Designing a nanobody against the RNA-binding domain of Helicobacter pylori ribonuclease 3

The target is the DRBM domain of ribonuclease 3 from Helicobacter pylori, an enzyme that cleaves double-stranded RNA. The site lies across the domain's beta strands and their adjoining loops, and the binder is a 118-residue nanobody.

Target sequence: DYKTALQELTQAQFCVIPTYQLLQEKGPDHHKEFEMALYIQDKMYATAKGKSKKEAEQQCAYYALQKLKE

Starting nanobody: QVQLQESGGGLVQAGGSLRLSCAASGYTSLIRILGWYRQAPGKEREFVAAIDRDGGTHYADSVKGRFTISRDNAKNTVYLQMNSLKPEDTAVYYCAAFLGYGGGKIYWGQGTQVTVSS

Predicted structure:
């Protein structure tokens, strides 16, 4: 679970948890697309789209983990 | 609480440029992300661009490479440089502020009209 892994990493390294912000949702109810932003300590580490907020958040967490390993 | 005032809209020919500004006032230390949205007649308001305090940016696919968001933290002002404008960019452009909590409400400006003629 990428969200859980990211939270564990940010708590260990920065003593904070990531936060997620909905940027937009659009489309009809049966074809909604959600775009989420993820930030840690006021820096936007990732944005991602998904068919649900959870999917978009998981994708954000994946991208943030990649950046933090760099 | 947070107040946002846009300026810089107007009429421009296709291929032209405009620069929008948005001055933030009120509880500006709580603003985590500043951004721009737009709404064309009969359409949903859509995301255009966002910038965090450190200058990290994100753009909608439809404006990448043509629009540049920037901010001046000392002036609490966000800018949108719009180049290579197309008639489909015609919309009311809204400044948006996201405060320090995930899932928080977005604070909106009054909007500024951008009209791109062919």
């Amino acid at each position: 679970d990428y969200k859980t892994a990211l939270q564990e990493l940010t708590q260990a390294q920065f003593c904070v948890i990531p936060t997620y912000q909905l940027l937009q949702e659009k489309g009809p109810d049966h074809h909604k697309e959600f775009e989420m932003a993820l930030y840690i300590q006021d820096k936007m580490y990732a944005t991602a789209k998904g068919k649900s907020k959870k999917e978009a958040e998981q994708q954000c967490a994946y991208y943030a983990l990649q950046k933090l390993k760099e | 609480q947070v107040q946002l005032q846009e300026s810089g809209g107007g009429l421009v020919q296709a291929g032209g440029s405009l620069r929008l500004s948005c001055a933030a006032s009120g509880y500006t230390s709580l603003i985590r992300i500043l951004g721009w949205y737009r709404q064309a007649p009969g359409k949903e308001r859509e995301f255009v661009a966002a910038i965090d305090r450190d200058g990290g940016t994100h753009y909608a696919d439809s404006v990448k490479g043509r629009f540049t968001i920037s901010r001046d933290n000392a002036k609490n002002t966000v800018y949108l440089q719009m180049n290579s404008l197309k008639p489909e960019d015609t919309a009311v452009y809204y400044c948006a502020a996201f405060l320090g909590y995930g899932g928080g409400k977005i604070y909106w400006g009054q909007g500024t009209q951008v009209t791109v003629s062919s």

Structures and outcomes alike are computed, so every effect on binding is a plausible estimate rather than a measurement. Numbering runs sequentially along each chain and follows no antibody scheme.

In the starting model, the nanobody uses its framework as well as its CDR loops. Framework Tyr37 and Phe47 rest against target Leu23, and framework Glu46 pairs with target Lys26. CDR1 covers target Tyr39, CDR2 lies around target Met44, and CDR3 meets the strand bearing target Gln21. Each trial mutates the best design so far, which we will call the working design.

1. Ile33Tyr in CDR1 and Gly102Ile in CDR3 together bring a predicted loss of affinity. Ile33 sits against target Tyr39, while Gly102 only grazes target Thr19 and Tyr20. The variant cannot be placed reliably, so its contacts are unknown. A tyrosine may be too bulky opposite Tyr39, but the effects of the two mutations cannot be separated. Neither is kept.

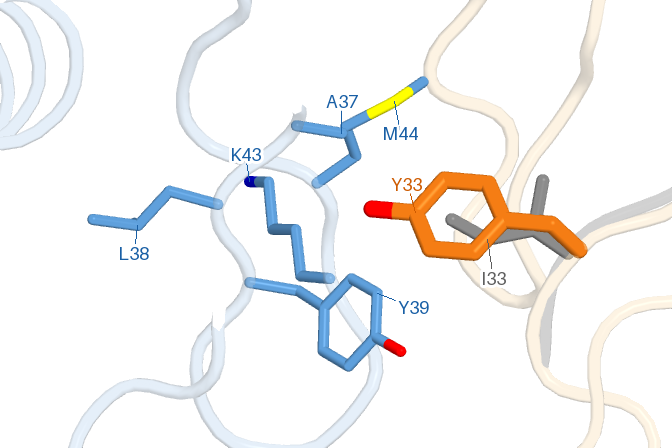
Ile33Tyr laid onto the earlier pose near target Tyr39, Lys43 and Met44, with the old side chain gray, the new one orange and target residues blue. Only one of the repeated predictions is pictured each time, with dashes for its possible hydrogen bonds; a bond that most other predictions lack is treated as absent in the text.

2. When Gly56Thr is introduced into CDR2, modelled binding weakens. The glycine lies at the edge of target Met44, and the threonine variant has no dependable pose. So light a contact does not explain the loss, though the loop may need the backbone freedom of glycine. The working design stands.

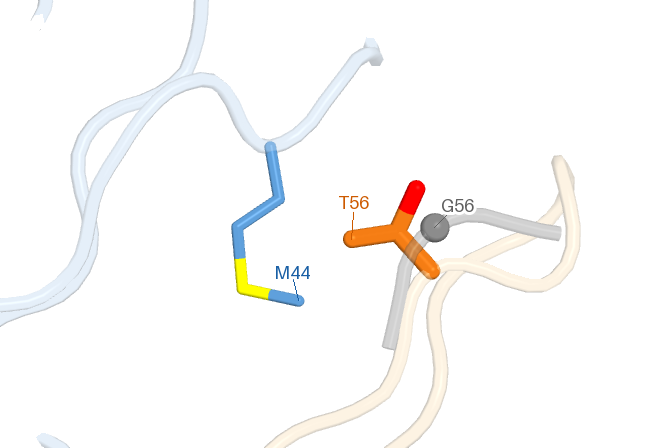
Gly56Thr beside target Met44.

3. Predicted affinity with Gly102Arg and Gly104Asn, both in CDR3, is essentially unaltered. Arg102 gives up the glycine's faint contact with target Thr19 and Tyr20 and finds no lasting partner, while Asn104 skims target Gln21 much as the glycine does. Neither side chain appears to add anything useful, and neither is carried forward.

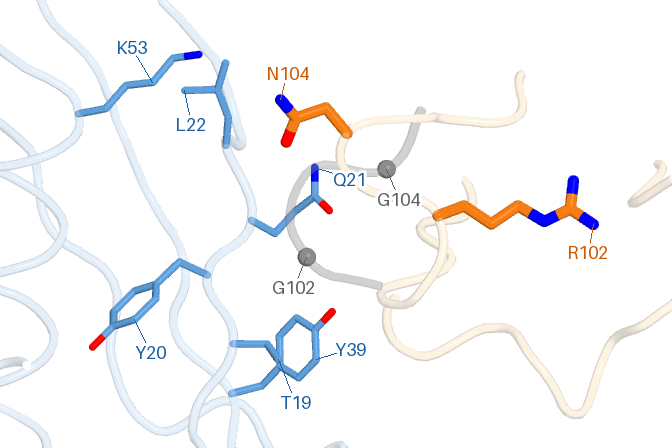
Gly102Arg and Gly104Asn near target Thr19, Tyr20 and Gln21.

4. Gly102Glu and Gly104Asp are expected to leave the nanobody binding about as well as the working design. Glu102 has no stable partner, whereas Asp104 goes from glycine's light touch on target Gln21 to a salt bridge with target Lys53. Meanwhile binder Phe98 loses its packing against target Leu23. Gain and loss may cancel, or the bridge may simply be worth little. Both glycines stay.

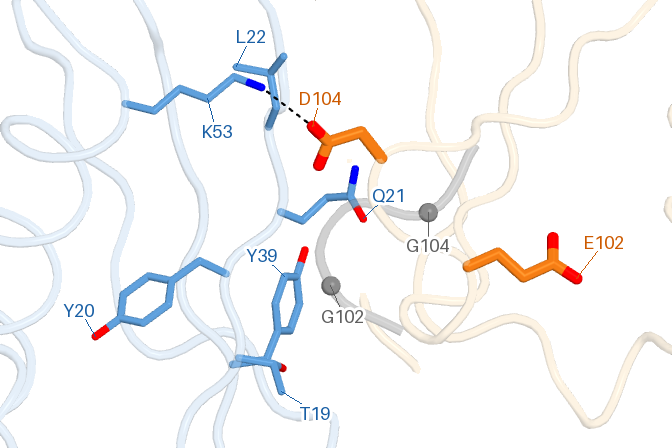
Gly102Glu and Gly104Asp near target Tyr20, Gln21 and Lys53.

5. For His58Pro in CDR2, the prediction is a loss of affinity. The histidine hydrogen-bonds to target Glu35 and Thr47 and also leans on Thr47; with proline, no trustworthy pose emerges. Proline has no polar side-chain atoms to make such bonds, and it constrains the backbone, either of which could matter here. His58 is retained.

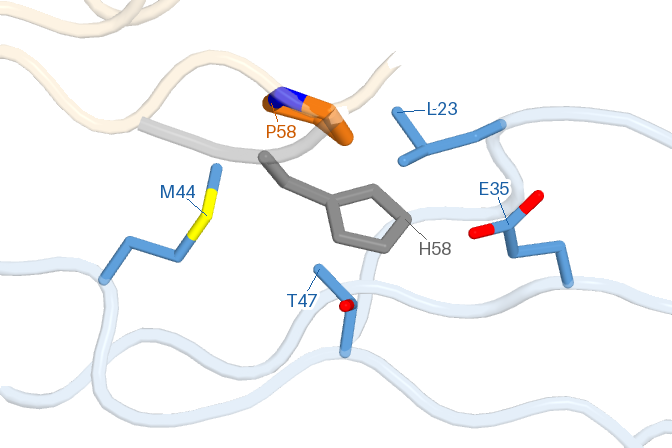
His58Pro with target Leu23, Glu35, Met44 and Thr47.

6. When Asp52Val and Arg53Asp enter CDR2, computed binding is greatly weakened. Asp52 lies against target Met44 and hydrogen-bonds to its backbone, and Arg53 forms a salt bridge with target Asp42. The variant's position is uncertain, but valine cannot supply that side-chain hydrogen bond, and Asp53 would bring a negative charge toward another. Either could be responsible, and both are discarded.

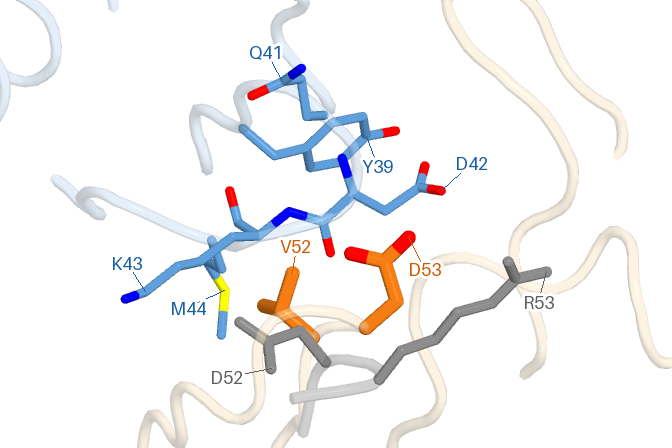
Asp52Val and Arg53Asp laid onto the earlier pose near target Asp42, Lys43 and Met44.

7. Modelled affinity with Arg32Ile in CDR1 and Tyr101Gln in CDR3 is about the same. Arg32 hydrogen-bonds to target Thr19, lies along target Tyr39 and pairs with target Asp42. Isoleucine loses the polar interactions but packs against both Tyr39 and Asp42, which suggests that covering this patch may matter as much as charge. Position 101 remains peripheral, still brushing Tyr39 but no longer target Gln21. The working design is unchanged.

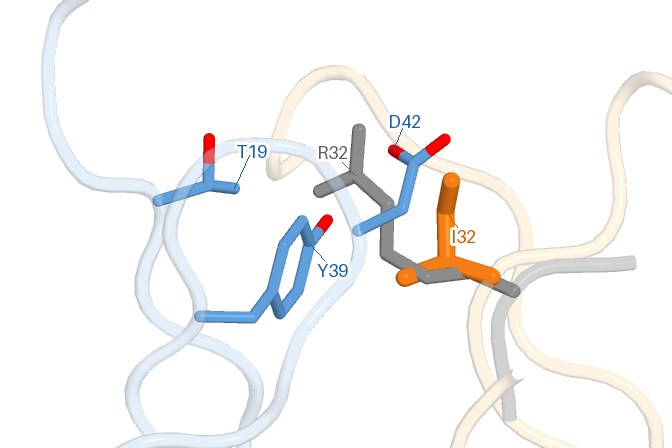
Arg32Ile with target Thr19, Tyr39 and Asp42.

8. Asp54Tyr in CDR2 and Gly100Arg in CDR3 are predicted to make the nanobody a much stronger binder. Asp54 scarcely reaches target Lys43, whereas Tyr54 lies against both that lysine and target Asp42. Gly100 has no consistent contact, but Arg100 forms a salt bridge with Asp42. The pair thus removes a negative charge near an acidic target loop, adds a positive one and supplies a broad ring for packing. That plausibly explains the gain, although the credit cannot be divided. Both mutations join the working design.

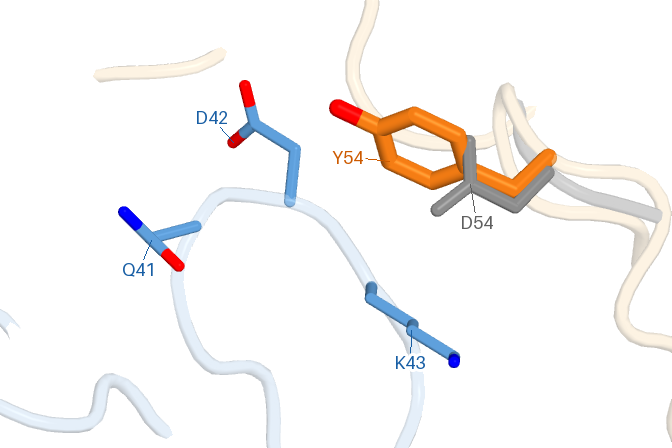
Asp54Tyr with target Gln41, Asp42 and Lys43.

9. Ile33Ala in CDR1 gives a predicted gain of affinity. Alanine still meets target Tyr39, as isoleucine does, and the contact changes lie elsewhere. Binder Arg100 now also packs against target Asp42, binder Arg32 loses its salt bridge to that residue, and binder Glu46 recovers the bridge to target Lys26 seen at the start. The smaller side chain may let the surfaces settle together more comfortably. Ala33 is carried forward.

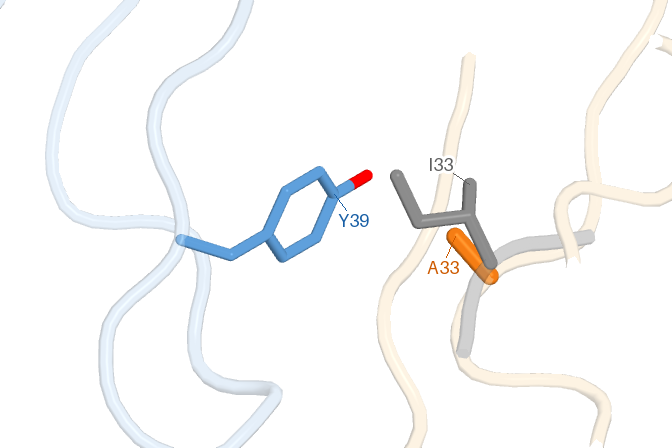
Ile33Ala beside target Tyr39.

10. With Ala50Arg introduced into CDR2, modelled binding falls sharply. The alanine only just reaches target Met44, and the arginine variant cannot be positioned with confidence. A long, charged side chain probably has no room beside this largely nonpolar patch; a light contact need not mean there is space to fill. Ala50 stays.

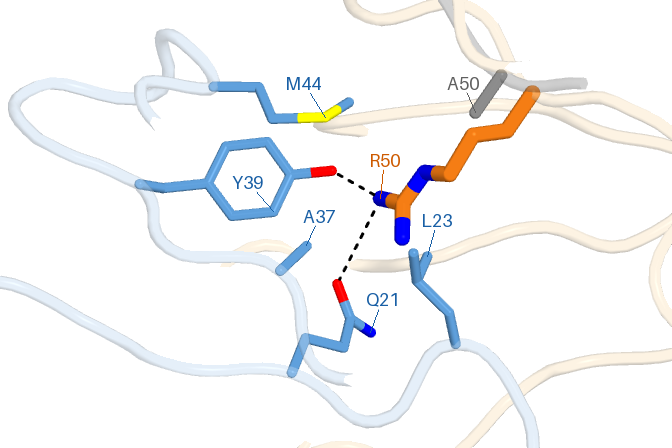
Ala50Arg with target Gln21, Leu23, Ala37, Tyr39 and Met44.

11. Predicted affinity for His58Pro, now made in the updated working design, is severely compromised. Proline preserves the histidine's packing against target Met44 and Thr47 but loses the hydrogen bonds to target Glu35 and Thr47. The disturbance also spreads: binder Ala33 and Asp52 no longer pack against target Tyr39 and Met44, respectively, and framework Glu44 loses a hydrogen bond to the backbone of target Gly27. Packing alone seems insufficient at position 58, and the mutation is dropped.

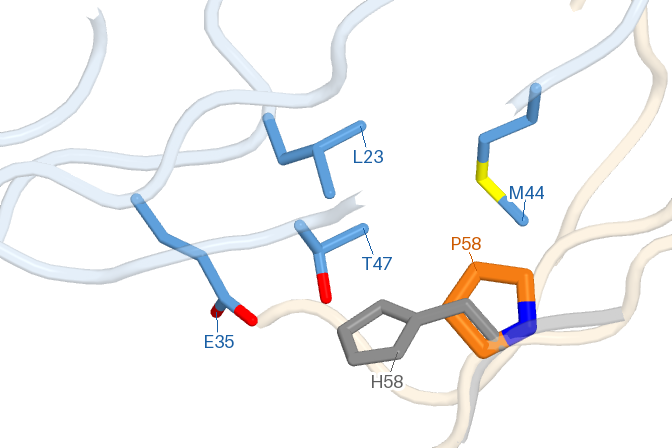
His58Pro among target Leu23, Glu35, Met44 and Thr47.

12. Thr57Val in CDR2 is expected to leave binding about as strong as before. Swapping the hydroxyl for a methyl group preserves the shape, and either residue merely grazes target Met44. Binder Glu44 again loses its bond to the backbone of target Gly27, which suggests that this bond contributes little. The working design keeps Thr57.

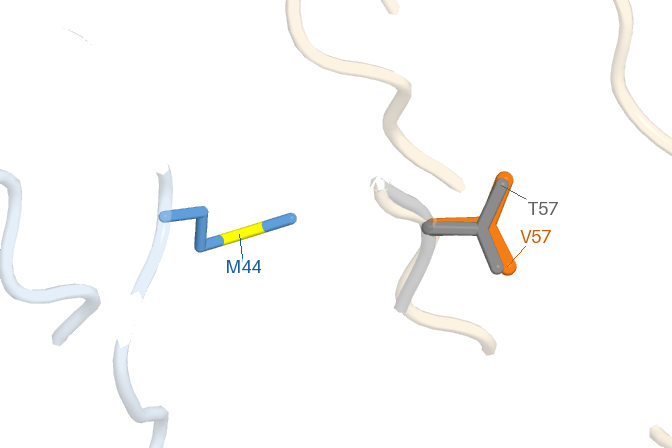
Thr57Val beside target Met44.

13. For His58Pro in CDR2 with Gly104Asp in CDR3, the computed outcome is a large loss of affinity. Gly104 bonds through its backbone to target Gln21; Asp104 instead rests on target Leu22, hydrogen-bonds to its backbone and pairs with target Lys53. Pro58 again keeps its packing but lacks the bonds to target Glu35 and Thr47. Since proline alone is similarly damaging, it is the likely cause, and the aspartate does not rescue it. Neither is kept.

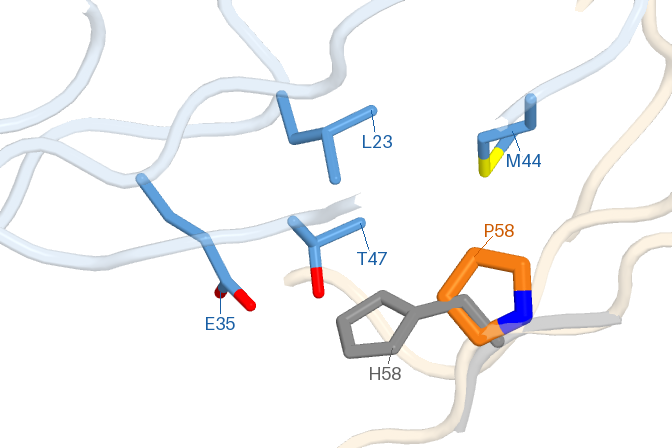
His58Pro near target Leu23, Glu35, Met44 and Thr47.

14. When Gly104Asp is introduced alone, predicted binding is essentially unchanged. The aspartate retains glycine's backbone bond to target Gln21 and adds packing and hydrogen bonding with target Leu22, plus the salt bridge to target Lys53. The cost of stripping water from charged groups may offset these additions. The result also supports blaming proline in the previous trial. Gly104 stays.

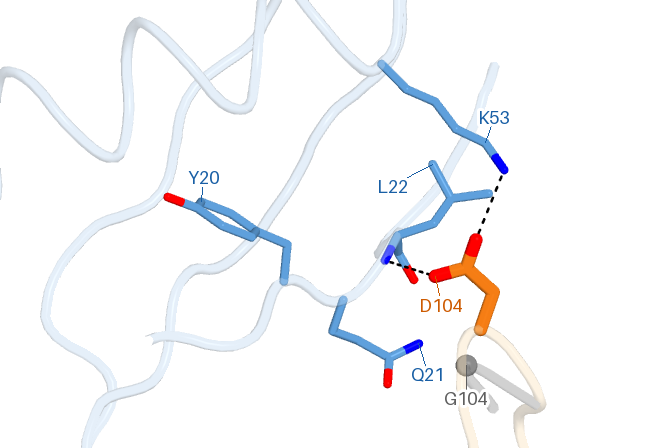
Gly104Asp with target Tyr20, Gln21, Leu22 and Lys53.

15. Computed affinity with Ala33Thr in CDR1 and Thr57Val in CDR2 is effectively unaltered. Thr33 exchanges alanine's packing against target Tyr39 for a hydrogen bond to it, Val57 stays at the fringe of target Met44, and binder His58 gains packing against target Glu35. As Thr57Val is neutral alone, position 33 appears to accept a small polar residue about as readily as alanine. Neither mutation is adopted.

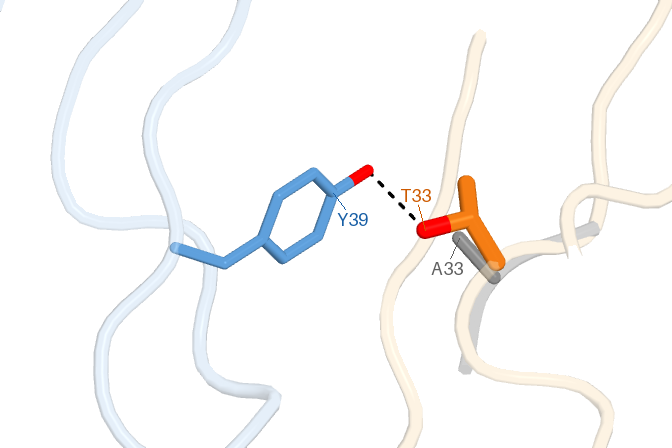
Ala33Thr beside target Tyr39.

16. Arg53Tyr in CDR2 is predicted to give a binder roughly equal to the working design. Although Arg53 pairs with target Asp42 in the starting model, it now hardly reaches it, and tyrosine makes no persistent contact. Binder Arg100 may have taken over the charge pairing, leaving little to lose here. Arg53 remains.

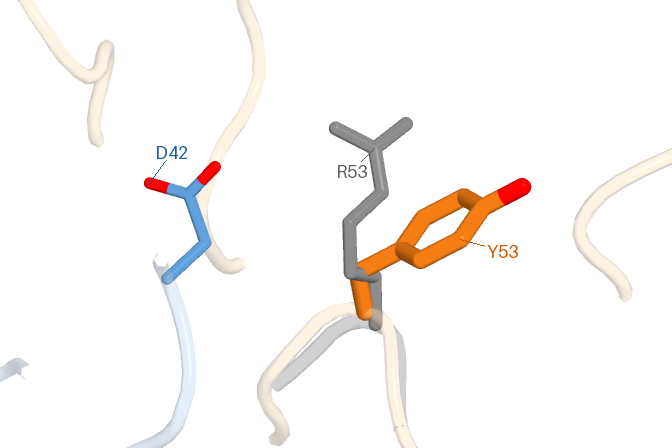
Arg53Tyr near target Asp42.

17. Gly56Leu in CDR2 and Phe98Gly in CDR3 bring a predicted loss of affinity. Leu56 packs against target Lys43, where glycine only brushes target Met44. Removing the Phe98 ring, however, abolishes its packing against target Gln21 and Leu23, and binder Glu44 loses its bond to target Gly27. The missing ring is a reasonable suspect, but replacing Gly56 is also unfavorable in trial 2, so both mutations may contribute. Both are rejected.

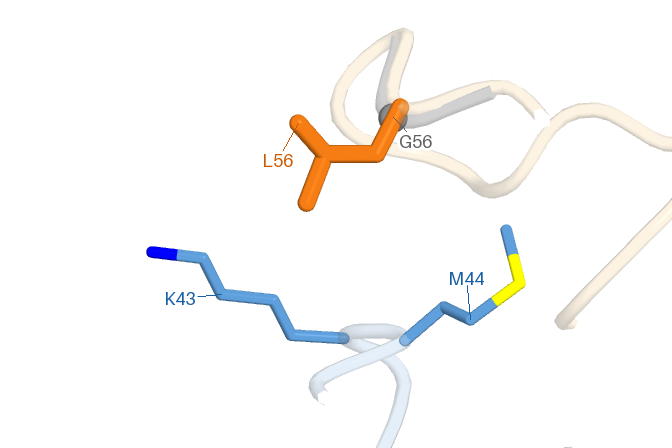
Gly56Leu with target Lys43 and Met44.

The best design overall is the one from trial 9, carrying Ile33Ala, Asp54Tyr and Gly100Arg. It is predicted to bind far better than the starting nanobody, and its interface is modelled with confidence.

Final sequence: QVQLQESGGGLVQAGGSLRLSCAASGYTSLIRALGWYRQAPGKEREFVAAIDRYGGTHYADSVKGRFTISRDNAKNTVYLQMNSLKPEDTAVYYCAAFLRYGGGKIYWGQGTQVTVSS

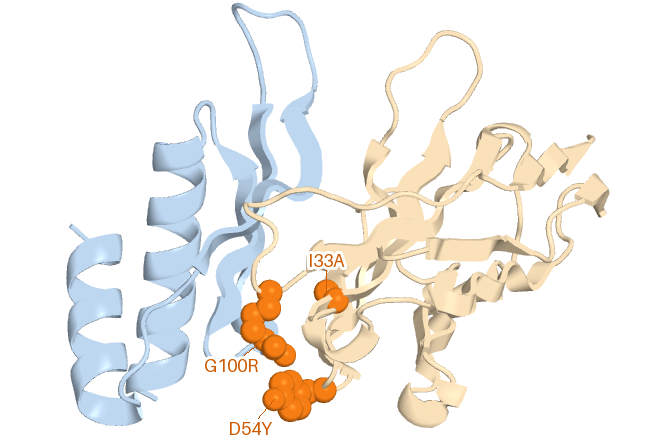
The whole final complex, with the target pale blue, the binder pale orange and the side chains that differ from the start as orange spheres.

Against this target, the predictions favor a binder that grips the loop at target Asp42 and Lys43 while covering the neighboring strands. At the loop, they favor an aromatic residue at binder position 54 together with arginine at 100. Opposite target Tyr39, they favor a small residue at 33, either alanine or threonine. Binder position 58 is best served by histidine, apparently for its hydrogen bonds to target Glu35 and Thr47.

The favored interface also keeps binder Asp52 bonded to the backbone of target Met44, and the rings of binder Tyr37, Phe47 and Phe98 around target Leu23, although none of these is tested alone. Binder positions 32, 57, 101, 102 and 104 tolerate some substitutions without predicted benefit, as does 53 in the final background, so an extra contact is not in itself an improvement.

The predictions argue against proline at binder position 58, arginine at 50 and threonine in place of Gly56. With less certainty, because the evidence comes from paired mutations, they also discourage a bulky residue at 33, removal of the ring at 98, and valine at 52 combined with an acid at 53 near target Asp42.